Client: What is the target, and where does the binder sit?

Consultant: It is a winged helix-turn-helix transcriptional regulator from Pseudomonadota. The binder, a nanobody, sits on a mostly helical surface with some adjoining loops.

Client: Here is the target sequence: MKSEQALETCLCMDLRAAAHRLTQLYDEAMAASGVSVTQFSQLHKLLTMDNPNLKDLAEVTGLDRSTLGRNIRVLEKKGLVTMQVGEDARSKNIQVTAKGKTVFKEAAPHWYAVQANLKDRIGEQGRNQLNHLLGELIGAAS

And the starting nanobody, numbered sequentially rather than by an antibody scheme: QVQLVESGGGLVQVGGSLRLSCVVSGSKVIEPDMGWYRQAPGKRREMVADIGFLDYIDYAGSVKGRFTISRDNAKKTSYLQMNNVKPEDTGVYYCRLKLFLDYWGQGTQVTVSS

Predicted starting complex, target first:
């Protein structure tokens, strides 16, 4: 009866394209602050937690510990975080440095400006619908 | 384990005021980014107010100027002050903690009577 569905309806590829373009938009807006949107997000998560380790950060980001370890080392090389031996000598806690806090505070207005522009573009009803649909898709993949 | 508990809901007369609270428990989260959402019968859950890092605040257009979100990080608590309430404010109010996974409270009923 019906022919094969066209490839333009692939939700995965459409979402990846949108995410790629949004990442570029945020990264461009935050370039002068010296962090990518990913690095900004990691600083944010660290700042919301008390003395977190990689396991704690994995739980709030959904990223595996090896990926987080690599990402944290990049932040450490930039002087934005430090790693310290925790209560268990085999675990390391991650702290945002004074420089990291300063960079985060400088970058935050640029992040919020992109958020505001996108919210204006899709409207309040559009934002509510998008949040609902993203939640449904994440739930189906879980 | 992160848990959110709302309180302060109830019956309020049109034009009146009500204050909702949301307490976050969980040893790891000390400066939470919080949101308040509501769901009226037959409608989808909608954002009411968000308070994020560096105290950036966003409101739904329908509540701007009437509702105020705030927080006390020492108490791990978010507040929603609802002033000049209207019948359309009736619904179940949920607090949301925005991490990789969404954390939601059980909700607190707000009913605006004429």
């Amino acid at each position: 009866m019906k022919s094969e569905q066209a490839l333009e309806t692939c939700l995965c590829m459409d979402l990846r394209a949108a995410a790629h373009r949004l990442t570029q938009l945020y990264d461009e807006a935050m370039a002068a602050s010296g962090v990518s949107v990913t690095q900004f997000s990691q600083l944010h998560k660290l700042l919301t937690m008390d003395n977190p380790n990689l396991k704690d950060l994995a739980e709030v980001t959904g990223l595996d510990r090896s990926t987080l370890g690599r990402n944290i080392r990049v932040l450490e090389k930039k002087g934005l975080v430090t790693m310290q031996v925790g209560e268990d000598a085999r675990s390391k806690n991650i702290q945002v440095t004074a420089k990291g806090k300063t960079v985060f505070k400088e970058a935050a207005p640029h992040w919020y400006a992109v958020q505001a522009n996108l919210k204006d573009r899709i409207g309040e009803q559009g934002r509510n619908q998008l949040n609902h649909l993203l939640g449904e898709l994440i739930g189906a993949a879980s | 384990q992160v848990q959110l508990v709302e309180s302060g809901g109830g019956l309020v007369q049109v034009g009146g005021s009500l204050r909702l609270s949301c307490v976050v428990s969980g040893s790891k989260v000390i400066e939470p980014d919080m949101g308040w959402y509501r769901q009226a019968p037959g409608k989808r859950r909608e954002m009411v107010a968000d308070i994020g890092f560096l105290d950036y605040i966003d409101y739904a257009g329908s509540v701007k100027g009437r509702f105020t979100i705030s927080r006390d990080n020492a108490k791990k608590t978010s507040y929603l002050q609802m002033n000049n309430v209207k019948p359309e404010d009736t619904g179940v109010y949920y607090c949301r903690l925005k991490l990789f996974l969404d954390y939601w409270g059980q909700g607190t009923q707000v009913t605006v009577s004429s």

Consultant: All the structures and binding outcomes we discuss come from computer models, not measurements.

Client: In the first round, would K28L+L54Y be a gain or a loss for binding?

Consultant: A predicted gain, making this the current lead. In CDR1, L28 gives up lysine's salt bridge to target D56, but still rests against M49 and D56 and keeps a backbone hydrogen bond with D50. In CDR2, L54 reached only target K105, whereas Y54 also covers F104 and A108. That broader contact may help, though the changes come together.

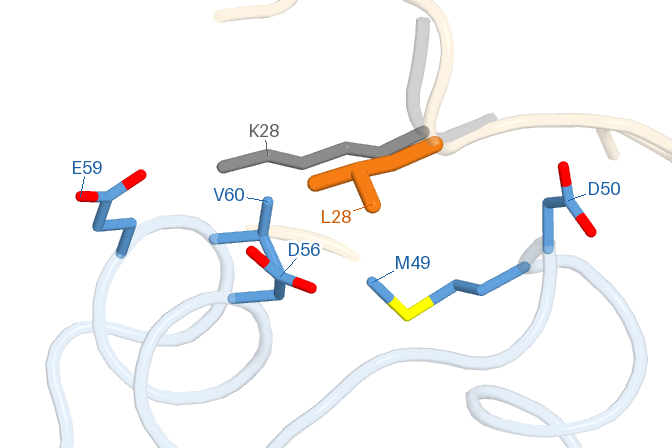
K28L near target M49, D50 and D56, with the old side chain gray, the new one orange and target residues blue. Only one of the repeated predictions is pictured each time, with dashes for its possible hydrogen bonds; the description keeps to bonds found in a majority of the models.

Client: Tell me whether F100G leaves binding better or worse than the current lead.

Consultant: Better, by prediction, and it is carried forward. This CDR3 phenylalanine lay against target M49 and V60, while glycine only grazes K45 and T61. However, binder L101 gains a backbone hydrogen bond with target T61, and binder Y103 bonds to V60's backbone. Glycine's flexibility probably lets the loop settle.

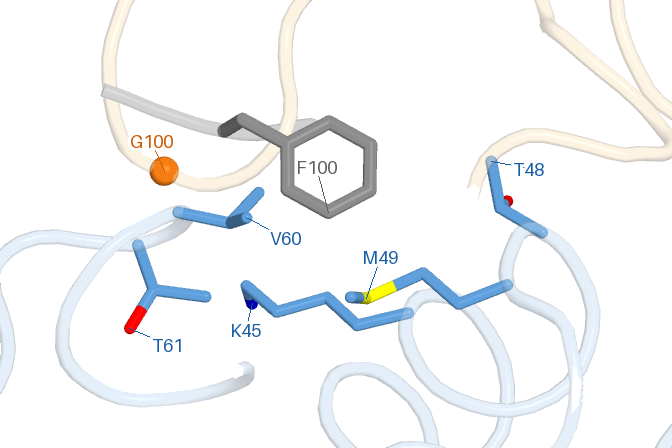
F100G beside target M49, V60 and T61.

Client: Is binding gained or reduced with Y56L+L101D?

Consultant: Sharply reduced in the prediction, with no reliable bound arrangement. CDR2's Y56 covered target P109 and Y112, and L101 lay along target V60, T61 and G62. Losing the ring or putting a charge on that largely nonpolar patch could each be responsible.

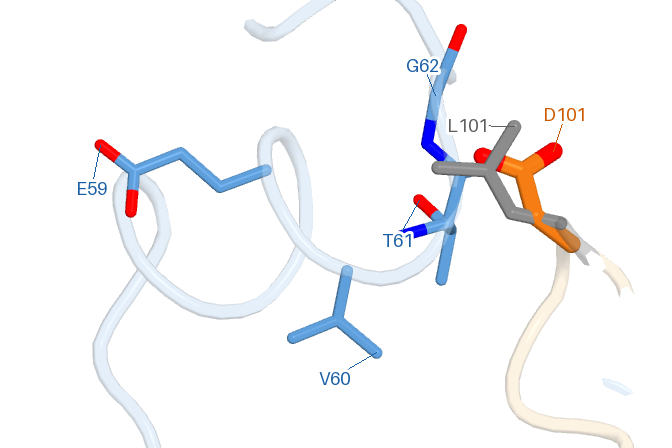
L101D overlaid on the earlier pose, near target V60, T61 and G62.

Client: Would I30V+F53Y be a gain or a loss?

Consultant: Neither, as modelled, so the current lead stays. CDR1's V30 keeps the backbone bond to target T48 and contact with M49 and D50. CDR2's Y53 still meets target H44, L47 and F104, its backbone bonded to Y112. These conservative changes preserve the same contacts.

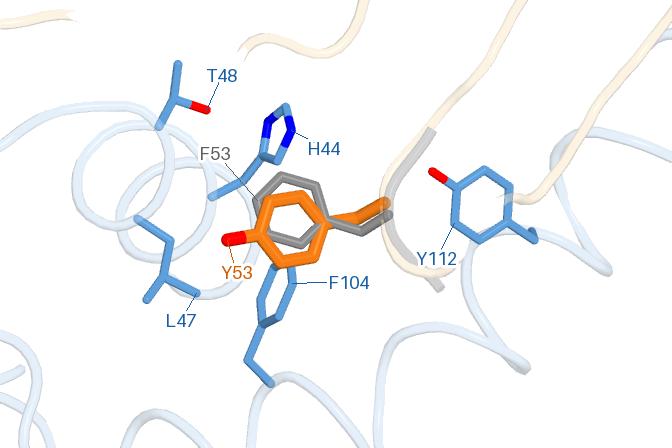
F53Y among target H44, L47, F104 and Y112.

Client: Does Y54W+L101Y leave binding better or worse?

Consultant: Much worse, the models say. W54 touches the same target residues as tyrosine, and Y101 keeps its bond to target T61 but loses V60. The extra bulk may fit poorly, though the contacts hardly explain so large a drop.

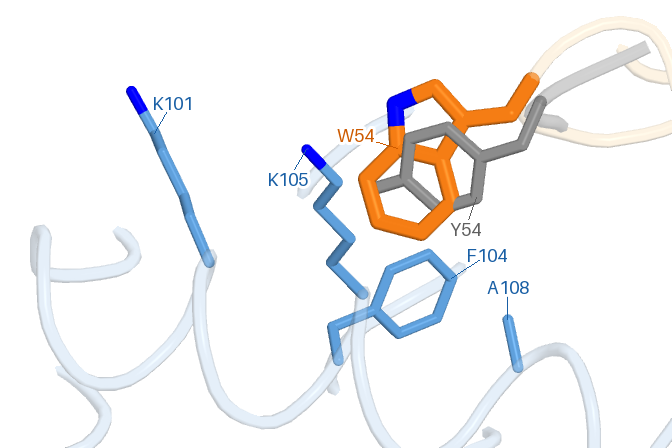
Y54W against target F104, K105 and A108.

Client: Is binding gained or reduced with G52N?

Consultant: Predicted binding is greatly reduced, and no dependable complex emerges. G52 in CDR2 only brushes target Y112. There may be no room for a side chain, or the loop may need a shape that glycine allows.

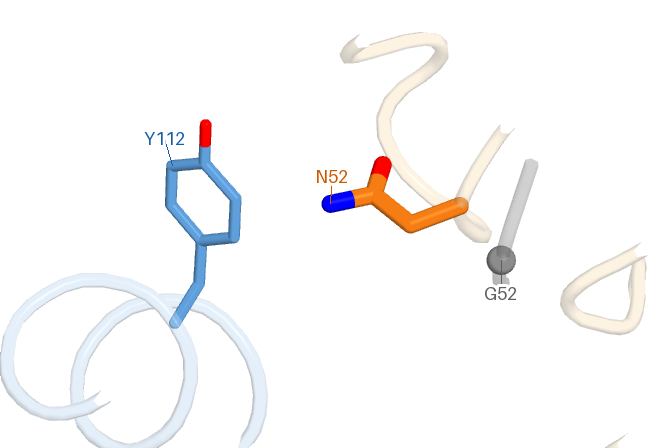
G52N near target Y112.

Client: Would S27D+Y56D be a gain or a loss?

Consultant: A large predicted loss, with the nanobody's placement uncertain. CDR1's S27 lies at the edge of target D50, where another acid could be repelled. D56 on the binder also removes the ring that covered target P109 and Y112. Either could matter.

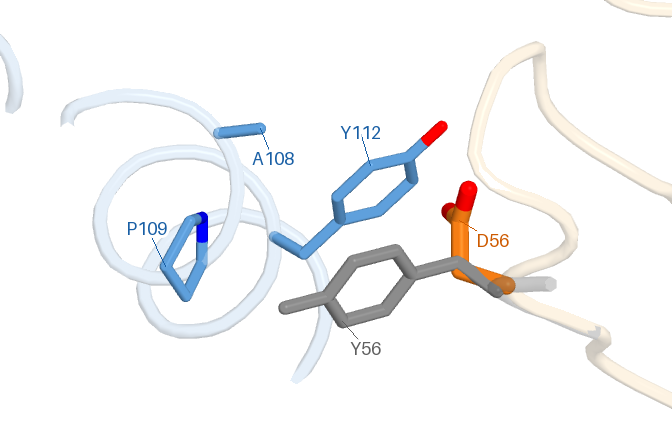
Y56D overlaid on the earlier pose, near target P109 and Y112.

Client: Tell me whether L28K+Y54L+L101P comes out better or worse.

Consultant: Worse, as computed. K28 regains the salt bridge to target D56 but loses M49, and L54 reaches only target K105. P101, with no backbone hydrogen to donate, loses the bond to target T61 and just skims V60. Binder Y103's bond goes too, and F53 shifts from target L47 toward F40, A108 and W111. Restoring the salt bridge apparently cannot offset all this.

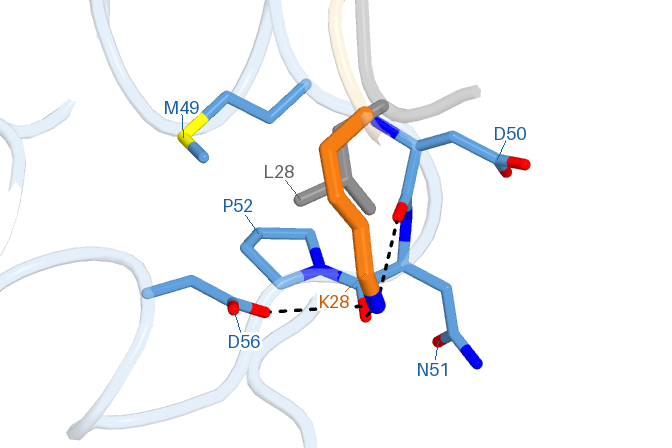
L28K beside target M49, D50 and D56.

Client: Is binding gained or reduced with L28V+P32Y+F53D?

Consultant: Heavily reduced in the models, which find no convincing fit. V28 shortens a side chain resting on target M49, Y32 adds bulk where CDR1's proline grazed target T48, and D53 brings an acid toward nonpolar target L47 and F104. Their effects cannot be separated.

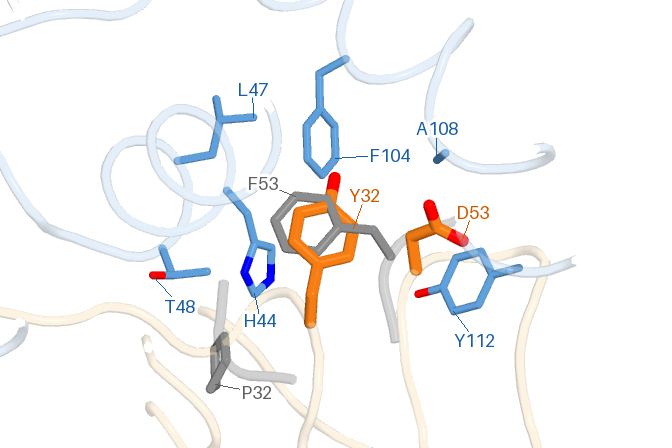
F53D and P32Y near target H44, L47, T48 and F104.

Client: Would F53P alone be a gain or a loss?

Consultant: A large predicted loss. Proline retains target H44, F104 and the bond to Y112, but no longer reaches L47. Framework R44 gains a hydrogen bond to target H132, without rescuing it. Shorter reach or a constrained backbone is the likely cost.

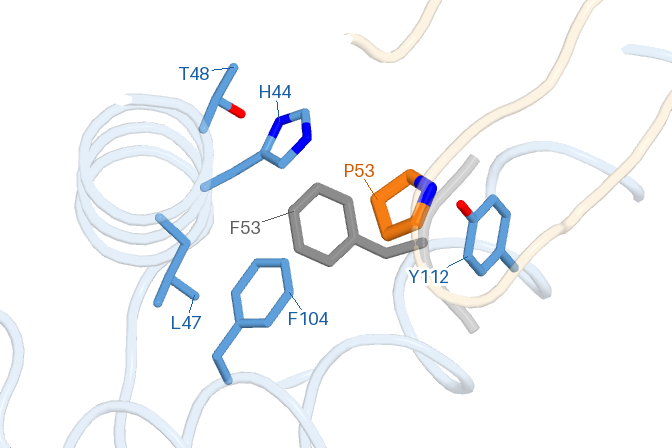
F53P among target H44, L47 and F104.

Client: Does F53R leave binding better or worse?

Consultant: Neither; predicted binding is about equal, and F53 stays. Arginine loses target H44 but lies against L47 and F104, keeps the Y112 bond and adds one to L47's backbone. Binder R44 also bonds to target H132, and binder L99 touches K45. Reach seems to matter more here than an aromatic ring.

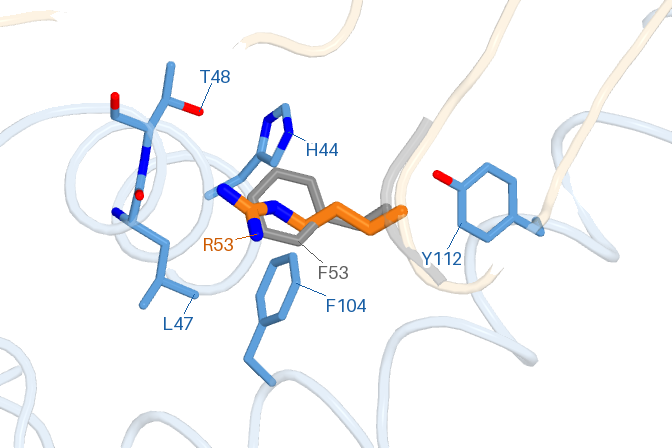
F53R beside target L47, F104 and Y112.

Client: Is binding gained or reduced with Y54R?

Consultant: Greatly reduced, by prediction, leaving no trustworthy pose. Tyrosine covered target F104, K105 and A108. Arginine brings positive charge near the target's K105 and K101, so repulsion may compound the loss of the ring.

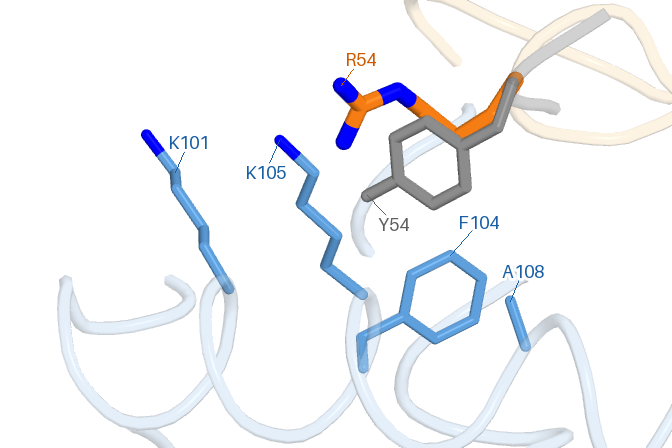
Y54R overlaid on the earlier pose, near target K101, F104, K105 and A108.

Client: Would F53T+Y56F+L99Y be a gain or a loss?

Consultant: A large computed loss, with no settled complex. T53 may be too short for target L47, F56 drops the hydroxyl from the ring by target P109 and Y112, and Y99 may crowd the spot where CDR3's leucine met target T48 and V60. No single change can be blamed.

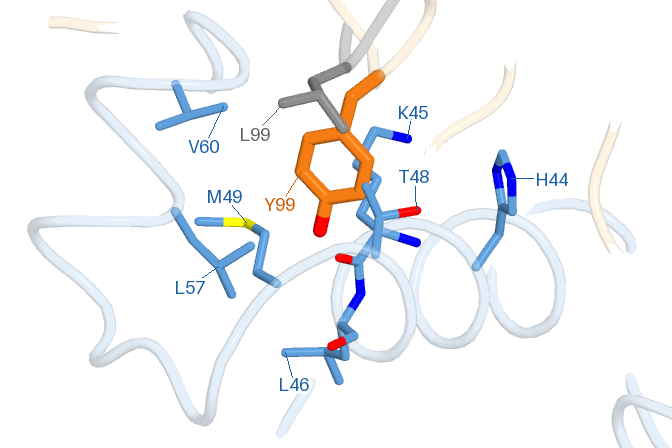
L99Y overlaid on the earlier pose, near target T48 and V60.

Client: Tell me whether I30K+D33L+R96L leaves binding better or worse.

Consultant: Better, as predicted, and all three join the current lead. K30 keeps isoleucine's contacts with target T48, M49 and D50, and its charge may suit D50, although no salt bridge appears. CDR1's L33 gives up a hydrogen bond to target H44, and CDR3's L96 loses a faint touch on target N131.

Elsewhere, binder E31 settles against target T48 and binder R44 bonds to H132. Binder L101 moves its backbone bond from target T61 to V60 and leaves G62, while Y103 loses its bond. The contacts don't reveal which change helps.

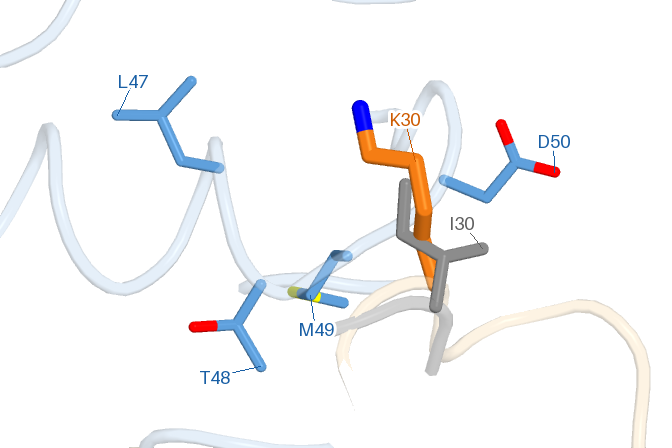
I30K beside target T48, M49 and D50.

Client: Is binding gained or reduced with K30T+D58N+L101R?

Consultant: Reduced, in the prediction. T30 adds a hydrogen bond to target T48 but loses M49. Neutral N58 in CDR2 forfeits the salt bridge to target K119. R101 still touches target V60 and T61, but trades the V60 bond for one to E59's backbone. The new bonds seemingly don't repay those losses.

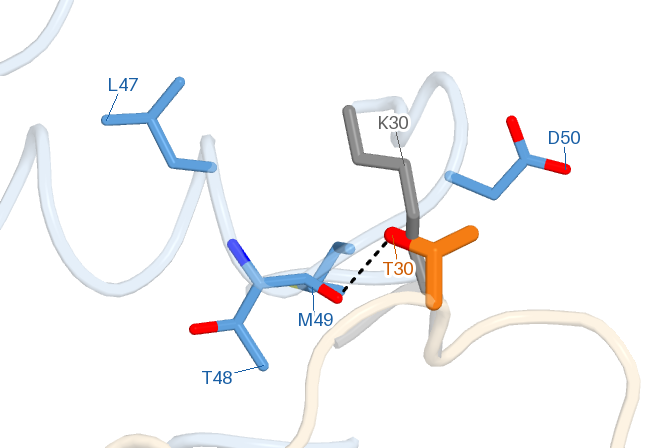
K30T beside target T48, M49 and D50.

Client: Would Y54Q+L101F be a gain or a loss?

Consultant: A large predicted loss. Q54 leaves target F104 and only grazes K105, A108 and P109. F101 keeps leucine's contacts and adds target G62, while binder E31 and F53 lose packing against target T48 and H44, respectively. I suspect the missing tyrosine, though F101 may contribute.

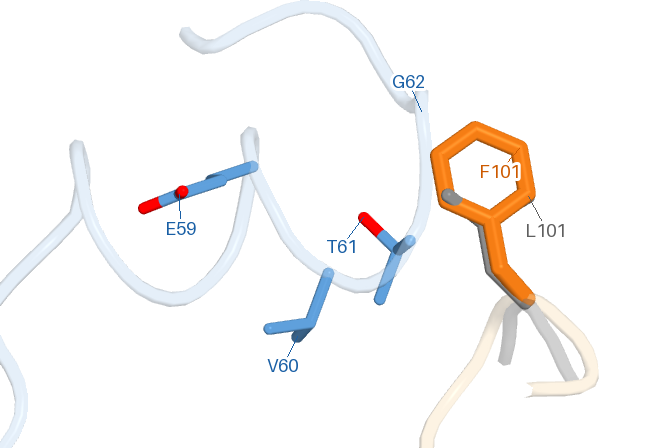
L101F along target V60, T61 and G62.

Client: Which design is best overall?

Consultant: The one carrying K28L+I30K+D33L+L54Y+R96L+F100G. It is predicted to bind far better than the start, with a confidently modelled interface.

Its sequence is: QVQLVESGGGLVQVGGSLRLSCVVSGSLVKEPLMGWYRQAPGKRREMVADIGFYDYIDYAGSVKGRFTISRDNAKKTSYLQMNNVKPEDTGVYYCLLKLGLDYWGQGTQVTVSS

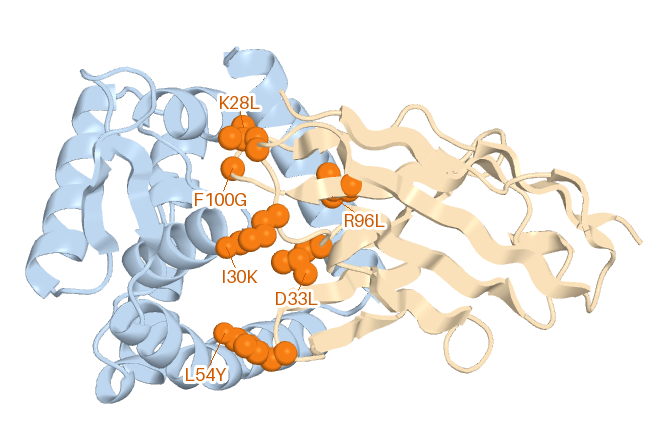
The final complex, with the target pale blue, the binder pale orange and the changed side chains as orange spheres.

Client: So what does this target want from a binder?

Consultant: The predictions favor CDR1 backbone bonds to target T48 and D50, with binder L28 and K30 against M49. In CDR2, they favor a large residue at 53 reaching target L47 and F104, tyrosine at 54 over F104, K105 and A108, tyrosine at 56 on P109 and Y112, and an acid at 58 facing K119. In CDR3, they favor glycine at 100, flanked by leucines around target V60. Framework R44 and G61 add bonds to target H132 and E124.

They argue against asparagine at binder position 52, proline at 53 and arginine at 54. Other short residues at 53, and replacing Y56, D58, L99 or L101, also look risky, although that evidence comes only from combined changes.